An arginine at the end of a strand, just before a loop of two asparagines, marks this site on the PH domain of rat Pleckstrin homology domain-containing family M member 1. Every structure and binding outcome here is computed, not measured.

Target: DAIKESLLYLYADRTWIPYIFSLSLESLKCFRVRNNEKMLSDSHGVETIRDILPDTSLGGPAFFKIITAKAVLKLQAKNTEEAAHWRDLVRKVLA

Starting minibinder, 84 residues: MSRRNRGLSPAQLIARARRLARKIRALNREGSPRARARAARYNRQLQEVQNDLDAAGASQLTGPEVAEVIYEGYLRQQRRRRRQ

A model of the two together, with the target as the first chain:
Amino acid sequence: DAIKESLLYLYADRTWIPYIFSLSLESLKCFRVRNNEKMLSDSHGVETIRDILPDTSLGGPAFFKIITAKAVLKLQAKNTEEAAHWRDLVRKVLA
Amino acid sequence: MSRRNRGLSPAQLIARARRLARKIRALNREGSPRARARAARYNRQLQEVQNDLDAAGASQLTGPEVAEVIYEGYLRQQRRRRRQ
Repeated sequence: DAIKESLLYLYADRTWIPYIFSLSLESLKCFRVRNNEKMLSDSHGVETIRDILPDTSLGGPAFFKIITAKAVLKLQAKNTEEAAHWRDLVRKVLA
Repeated sequence: MSRRNRGLSPAQLIARARRLARKIRALNREGSPRARARAARYNRQLQEVQNDLDAAGASQLTGPEVAEVIYEGYLRQQRRRRRQ
């Protein structure tokens, strides 16, 4: 079951693309929503996640990045509280 | 492609998606049963526009308000499923 699931914007191709991100003890999954259903777009095993950090380089406190073995995911939350909650929960899963 | 969207450019579809999202949010703020029924009809239209934008490779360009409305609709549906 997901520990946290919410809308985040992923920076890709010079634009912010909305996805549902879903964190569990095993993985961070990325979904699109179409016709009221989640459609898996990507998945990152928790063992591949190296760190999560604030990222003010992109314009403010609602931005953060998740560093994985294969990529740096540049993310934007709805607001600063949501970004902080994501950082808190990911750090707990990594601990 | 839906009949309602026939002949619209990707830019026109993006604009339509944004207008639908604003209508849905306004109706959801009102919250009456009649407003919720109208919001559901607009949500079906938004899904059709999104499907057409997917086919054109442009669904990502509708912006955050559209995404939030789609996500909120998904969550609303999940809460209904859990109660049943």

That arginine, target R34, begins in a salt bridge with D54 on binder helix 2. Helix 3 touches target I17 and R34, while helix 4 lays A67, I70, Y71 and Y74 across target L7, P18, I20 and V33. Throughout, residues numbered below 40 are the target's and the rest are the binder's. The starting design is the first lead.

## Step 1: position 54

The variant with D to W at position 54 is predicted to be the stronger binder and becomes the current lead. Helix 2 trades its salt bridge for packing against target R32, R34 and M39. The broad ring probably suits the long hydrocarbon portions of these side chains, though hydrogen bonds also rearrange elsewhere.

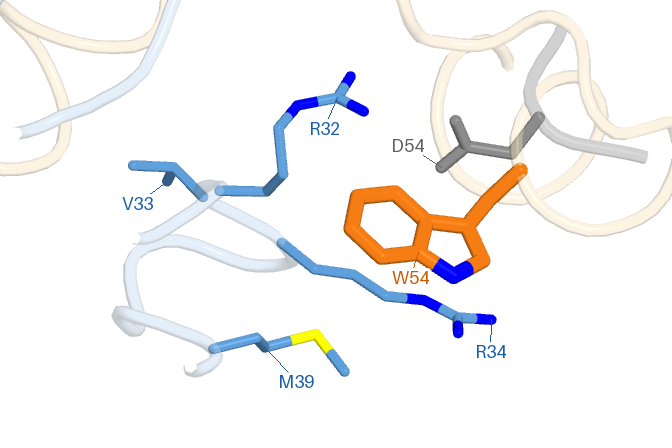
D to W at position 54 near target R32, R34 and M39, with the old side chain gray, the new one orange and target residues blue. Only one of the repeated predictions is pictured each time, with dashes for its possible hydrogen bonds; the text goes by what most predictions agree on, which may be fewer bonds.

## Step 2: positions 73 and 74

With G to A at position 73 and Y to T at position 74, predicted binding is far weaker than for the current lead. Position 73 grazes target N36 either way. T74 contacts V33, N36 and E37 but loses the tyrosine's E5 hydrogen bond and its packing against I20 and K38, suggesting that threonine is too short.

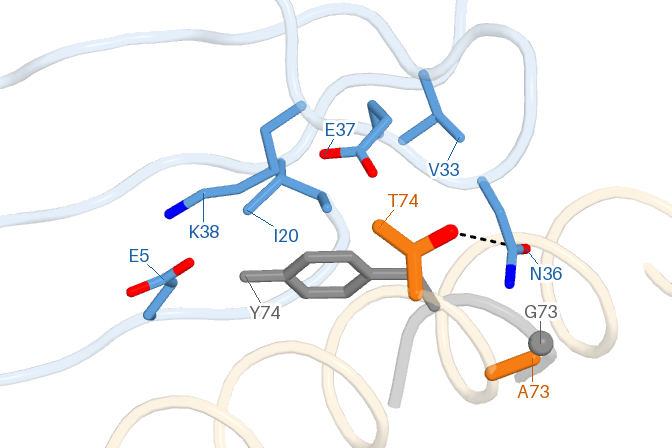
G to A at position 73 and Y to T at position 74, with target E5, I20, V33 and K38.

## Step 3: positions 47, 54 and 60

Computed affinity after Q to N at position 47, W to E at position 54 and Q to R at position 60: improved. All three carry forward. N47 rests against target N35 and hydrogen-bonds to N36, a loop that Q47 only brushed. E54 replaces ring packing with a salt bridge to R32, while position 60 leaves I17 and skims T15. The helix 2 contacts plausibly explain the gain, but no mutation is isolated.

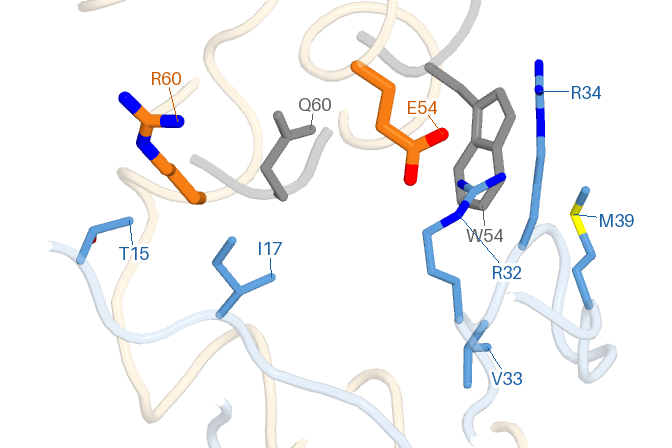
W to E at position 54 and Q to R at position 60, with target T15, I17, R32 and R34.

## Step 4: positions 51 and 54

Combining N to Y at position 51 with E to Q at position 54 greatly weakens predicted binding. In the current lead, N51 hydrogen-bonds to target R34 and N35, and E54 pairs with R32. The variant cannot be placed reliably, so added bulk and lost charge are only possible causes.

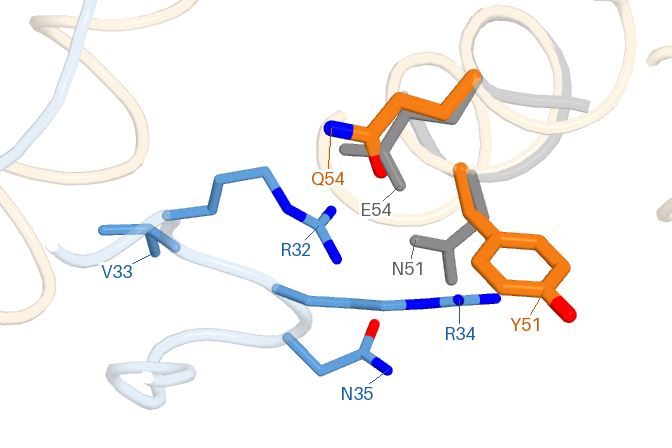
N to Y at position 51 and E to Q at position 54, laid onto the earlier pose beside target R32, R34 and N35.

## Step 5: positions 54 and 80

Built from the current lead, the variant with E to D at position 54 and R to A at position 80 is modelled as neither stronger nor weaker, and is not kept. D54 forms salt bridges with target R34 as well as R32, so either acid appears to serve. Position 80 has no lasting contact in either form.

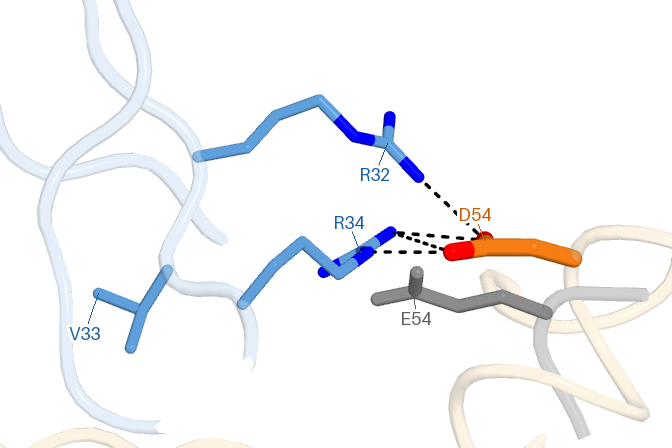
E to D at position 54, with target R32 and R34.

## Step 6: positions 58 and 61

With A to L at position 58 and L to F at position 61, predicted binding strength is higher, and this variant becomes the current lead. The contacts do not explain the gain: neither helix 3 position steadily engaged the target before, and now F61 merely brushes T15.

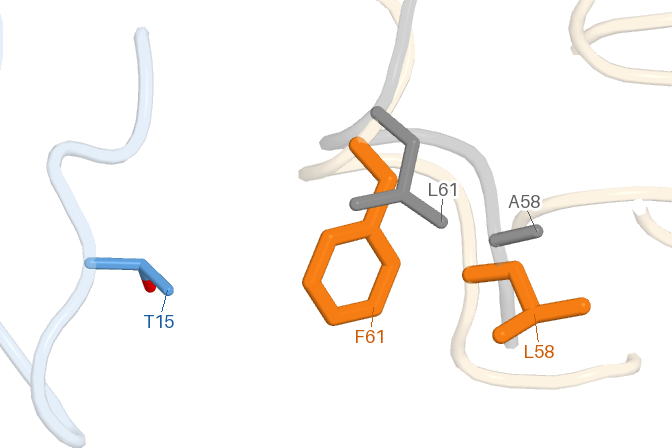
A to L at position 58 and L to F at position 61, with target T15.

## Step 7: positions 47 and 54

Expected affinity after N to T at position 47 and E to N at position 54: sharply reduced. T47 lets go of target N35 and N36. E54, which pairs with both R32 and R34 in the current lead, gives way to a neutral amide bonded to N35, and the binder shifts. Losing both attachments probably unseats helix 2.

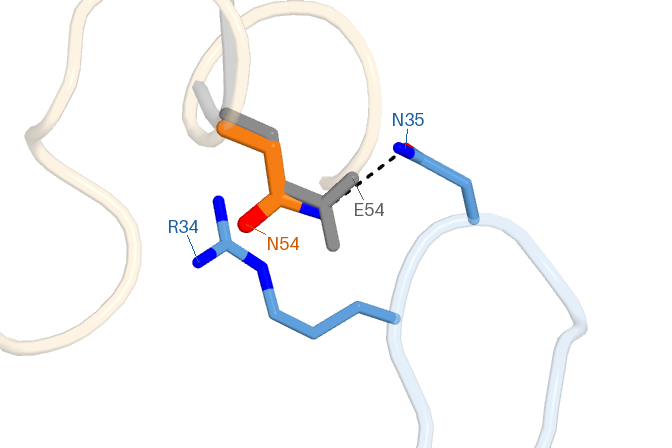
E to N at position 54 near target R34 and N35, with the old binder laid onto the new pose.

## Step 8: positions 67 and 68

Together, A to I at position 67 and E to S at position 68 greatly weaken modelled binding. A67 fits against target Y9 and P18, whereas I67 retains only P18. S68 engages L7 and Y9 more closely than E68 did, but the binder moves and its N43 and N47 lose the asparagine loop. Branched isoleucine may be too bulky here.

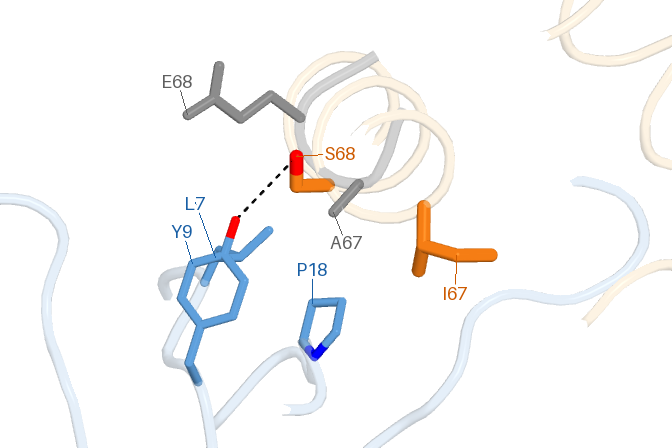
A to I at position 67 and E to S at position 68, with target L7, Y9 and P18.

## Step 9: positions 51 and 67

The variant with N to E at position 51 and A to F at position 67 is predicted to be much the weaker binder. E51 stays beside target R34 and N35 and adds a salt bridge to R34. F67, however, loses Y9, and the binder again shifts, breaking the loop contacts of N43 and N47. Bulk at 67 is again a suspect, though not tested alone.

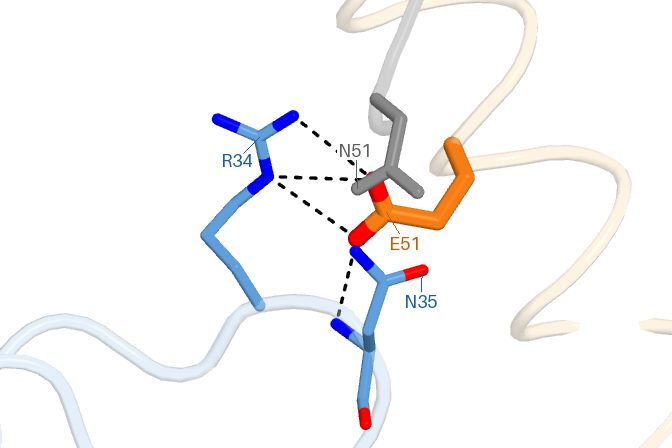
N to E at position 51, with target R34 and N35.

## Step 10: position 71

For Y to L at position 71, computed binding strength is lower than for the current lead. The tyrosine lies against target S6, L7 and I20. Leucine drops S6 and adds P18, Y19 and V33 as the binder repositions, pulling N43 and N47 off the loop. The extra hydrophobic contact apparently does not repay that loss.

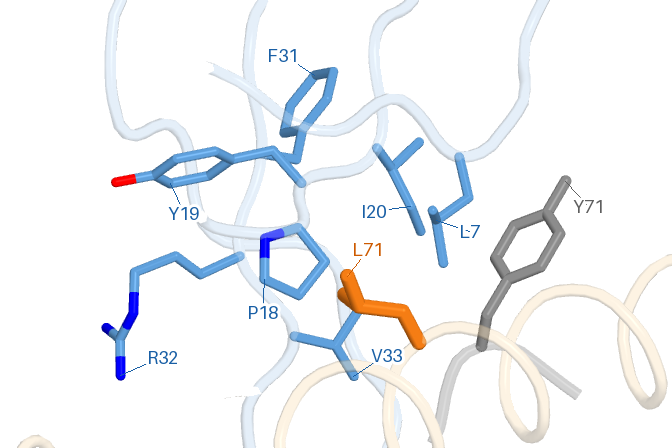
Y to L at position 71, with target L7, P18, Y19, I20 and V33.

## Step 11: position 59

Predicted affinity after S to D at position 59: essentially unchanged, so the current lead stays. Neither side chain holds a contact with the target, which probably explains why the added charge is tolerated.

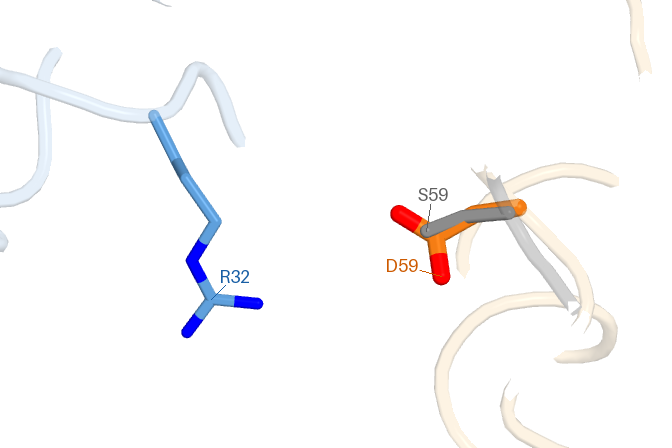
S to D at position 59, with target R32.

## Step 12: position 74

Y to Q at position 74 has little effect on modelled binding and is not kept. Glutamine loses the hydrogen bond to target E5 but preserves packing against I20, V33, N36, E37 and K38. Set beside the threonine of step 2, this suggests that reach matters more than an aromatic ring.

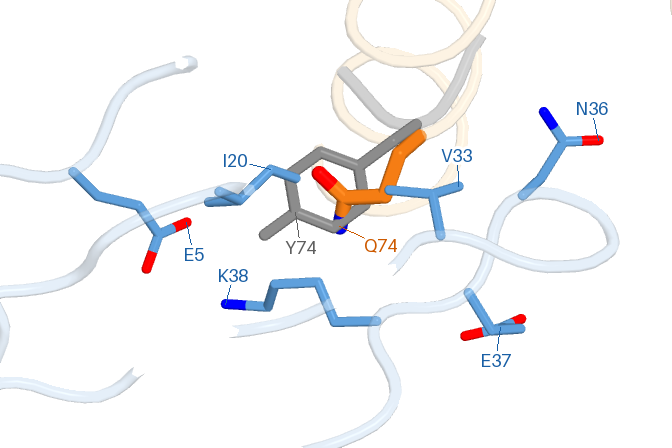
Y to Q at position 74, with target E5, I20, V33 and K38.

## Step 13: positions 57, 60 and 71

The variant with G to E at position 57, R to I at position 60 and Y to L at position 71 is predicted to bind far more weakly than the current lead. L71 broadly repeats the rearrangement of step 10. I60 gives up the arginine's packing against target T15 and I17, while loop position 57 remains out of contact. Either added mutation could deepen the loss.

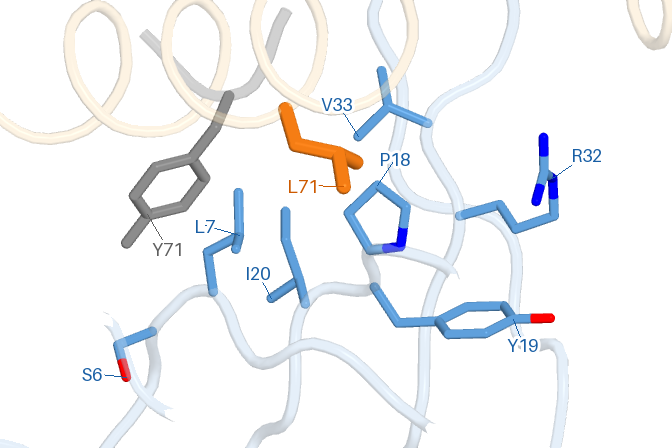
Y to L at position 71, with target S6, L7, P18, I20 and R32.

## Step 14: positions 43, 70 and 71

With N to Q at position 43, I to Q at position 70 and Y to H at position 71, expected binding strength is far lower. Q43 loses the hydrogen bond to target N36, Q70 hardly reaches V33, and H71 keeps L7 and I20 but not S6. More polar side chains probably suit this hydrophobic patch poorly, although the three effects cannot be separated.

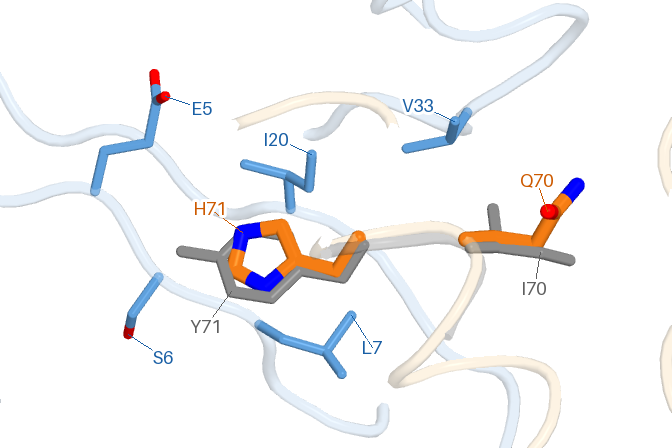
I to Q at position 70 and Y to H at position 71, with target S6, L7, I20 and V33.

## Step 15: position 60

Computed affinity after R to K at position 60: about the same, and arginine stays. Lysine keeps target T15 and releases I17, so another long, positive side chain seems sufficient.

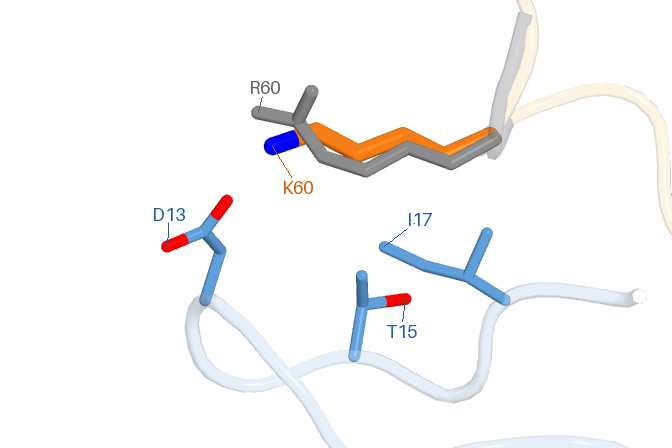
R to K at position 60, with target D13, T15 and I17.

## Step 16: positions 50 and 60

Pairing Q to L at position 50 with R to L at position 60 severely weakens predicted binding. Position 50 has no stable contact before or after, and L60 keeps target I17 but loses T15. Binder N47 also loses the loop, and N51 its packing against R34. The local changes do not readily explain this wider loosening.

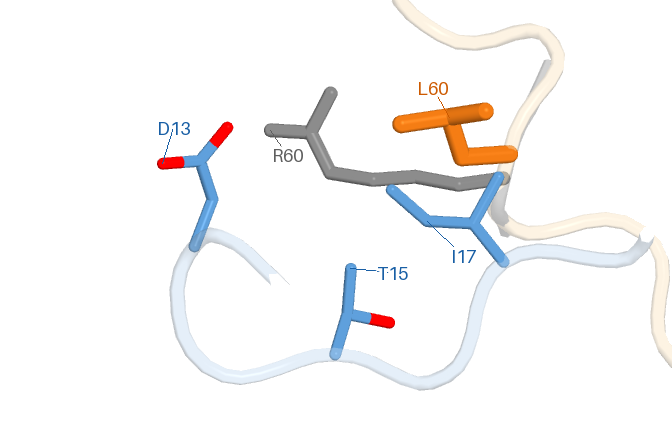
R to L at position 60, with target D13, T15 and I17.

## Step 17: positions 47, 51 and 54

The variant with N to V at position 47, N to L at position 51 and E to M at position 54 is computed to be a far weaker binder. No dependable bound arrangement emerges. These nonpolar side chains cannot reproduce the hydrogen bonds to target N35 and N36 or the salt bridges to R32 and R34, a likely cause.

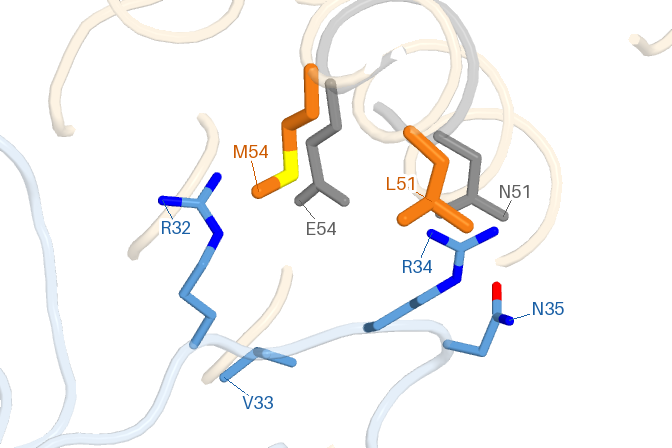
N to L at position 51 and E to M at position 54, laid onto the earlier pose beside target R32, R34 and N35.

## Step 18: position 81

For R to N at position 81, predicted binding is about level with the current lead, which is retained. The salt bridge to target E37 disappears without replacement. This pair near the binder's end may be too exposed to water to contribute much.

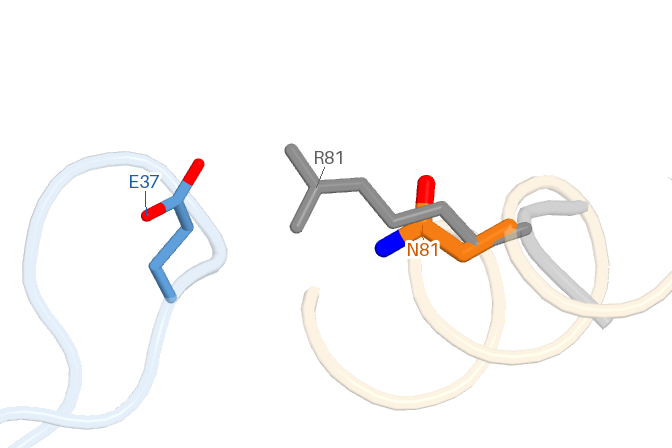
R to N at position 81, with target E37.

## Step 19: positions 47, 50 and 54

Modelled affinity after N to Q at position 47, Q to E at position 50 and E to Y at position 54: greatly reduced. Q47 bonds to the backbone of target N35 instead of to N36, binder N43 also loses N36, and position 50 stays unengaged. Y54 swaps salt bridges for packing against R32, R34 and M39. Similar packing was favorable with tryptophan in step 1, so the disturbed loop contacts may matter more.

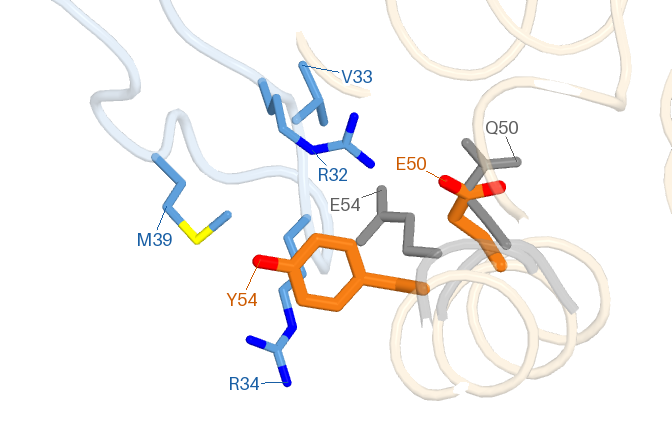
Q to E at position 50 and E to Y at position 54, with target R32, R34 and M39.

## What the target wants

The best design is the lead from step 6, which differs from the start by N47, E54, L58, R60 and F61. It is predicted to bind far better than the starting design, and its interface is modelled with confidence.

Final sequence: MSRRNRGLSPAQLIARARRLARKIRALNREGSPRARARAARYNRQLNEVQNDLEAAGLSRFTGPEVAEVIYEGYLRQQRRRRRQ

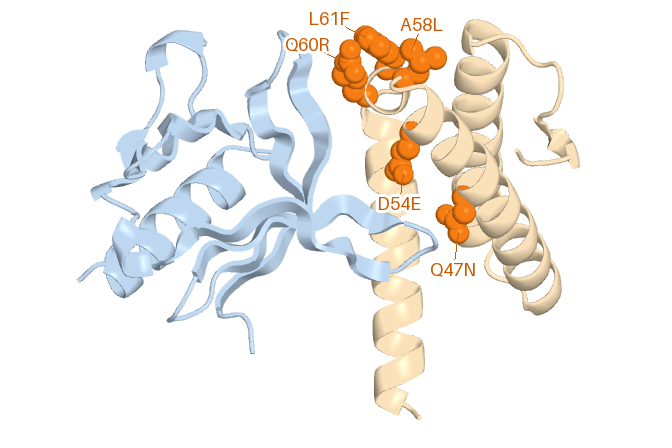
The final complex, with the target pale blue, the binder pale orange and side chains that differ from the start as orange spheres.

On helix 2, the predictions favor a polar face: asparagines at 43, 47 and 51 to hydrogen-bond with target N35 and N36, and an acid at 54 facing R32 and R34. Glutamate and aspartate appear comparable there, and tryptophan outperforms aspartate in the starting background, so charge is not the only way to engage these arginines.

On helix 4, they favor a close fit to the target's strands: small A67 against Y9 and P18, hydrophobic I70 against V33, Y71 across S6, L7 and I20, and a side chain at 74 long enough to reach I20 and K38. On helix 3, they favor arginine or lysine at 60, along with the L58 and F61 pair, whose benefit is unexplained. Positions 59, 80 and 81 tolerate the substitutions tried.

The predictions argue against leucine at 71 and, on the evidence of combined mutations only, against bulk at 67, threonine at 74, aliphatic residues at 60, a more polar pair at 70 and 71, and a nonpolar face on helix 2. Above all, they disfavor gaining local contacts at the cost of the binder's hold on the asparagine loop.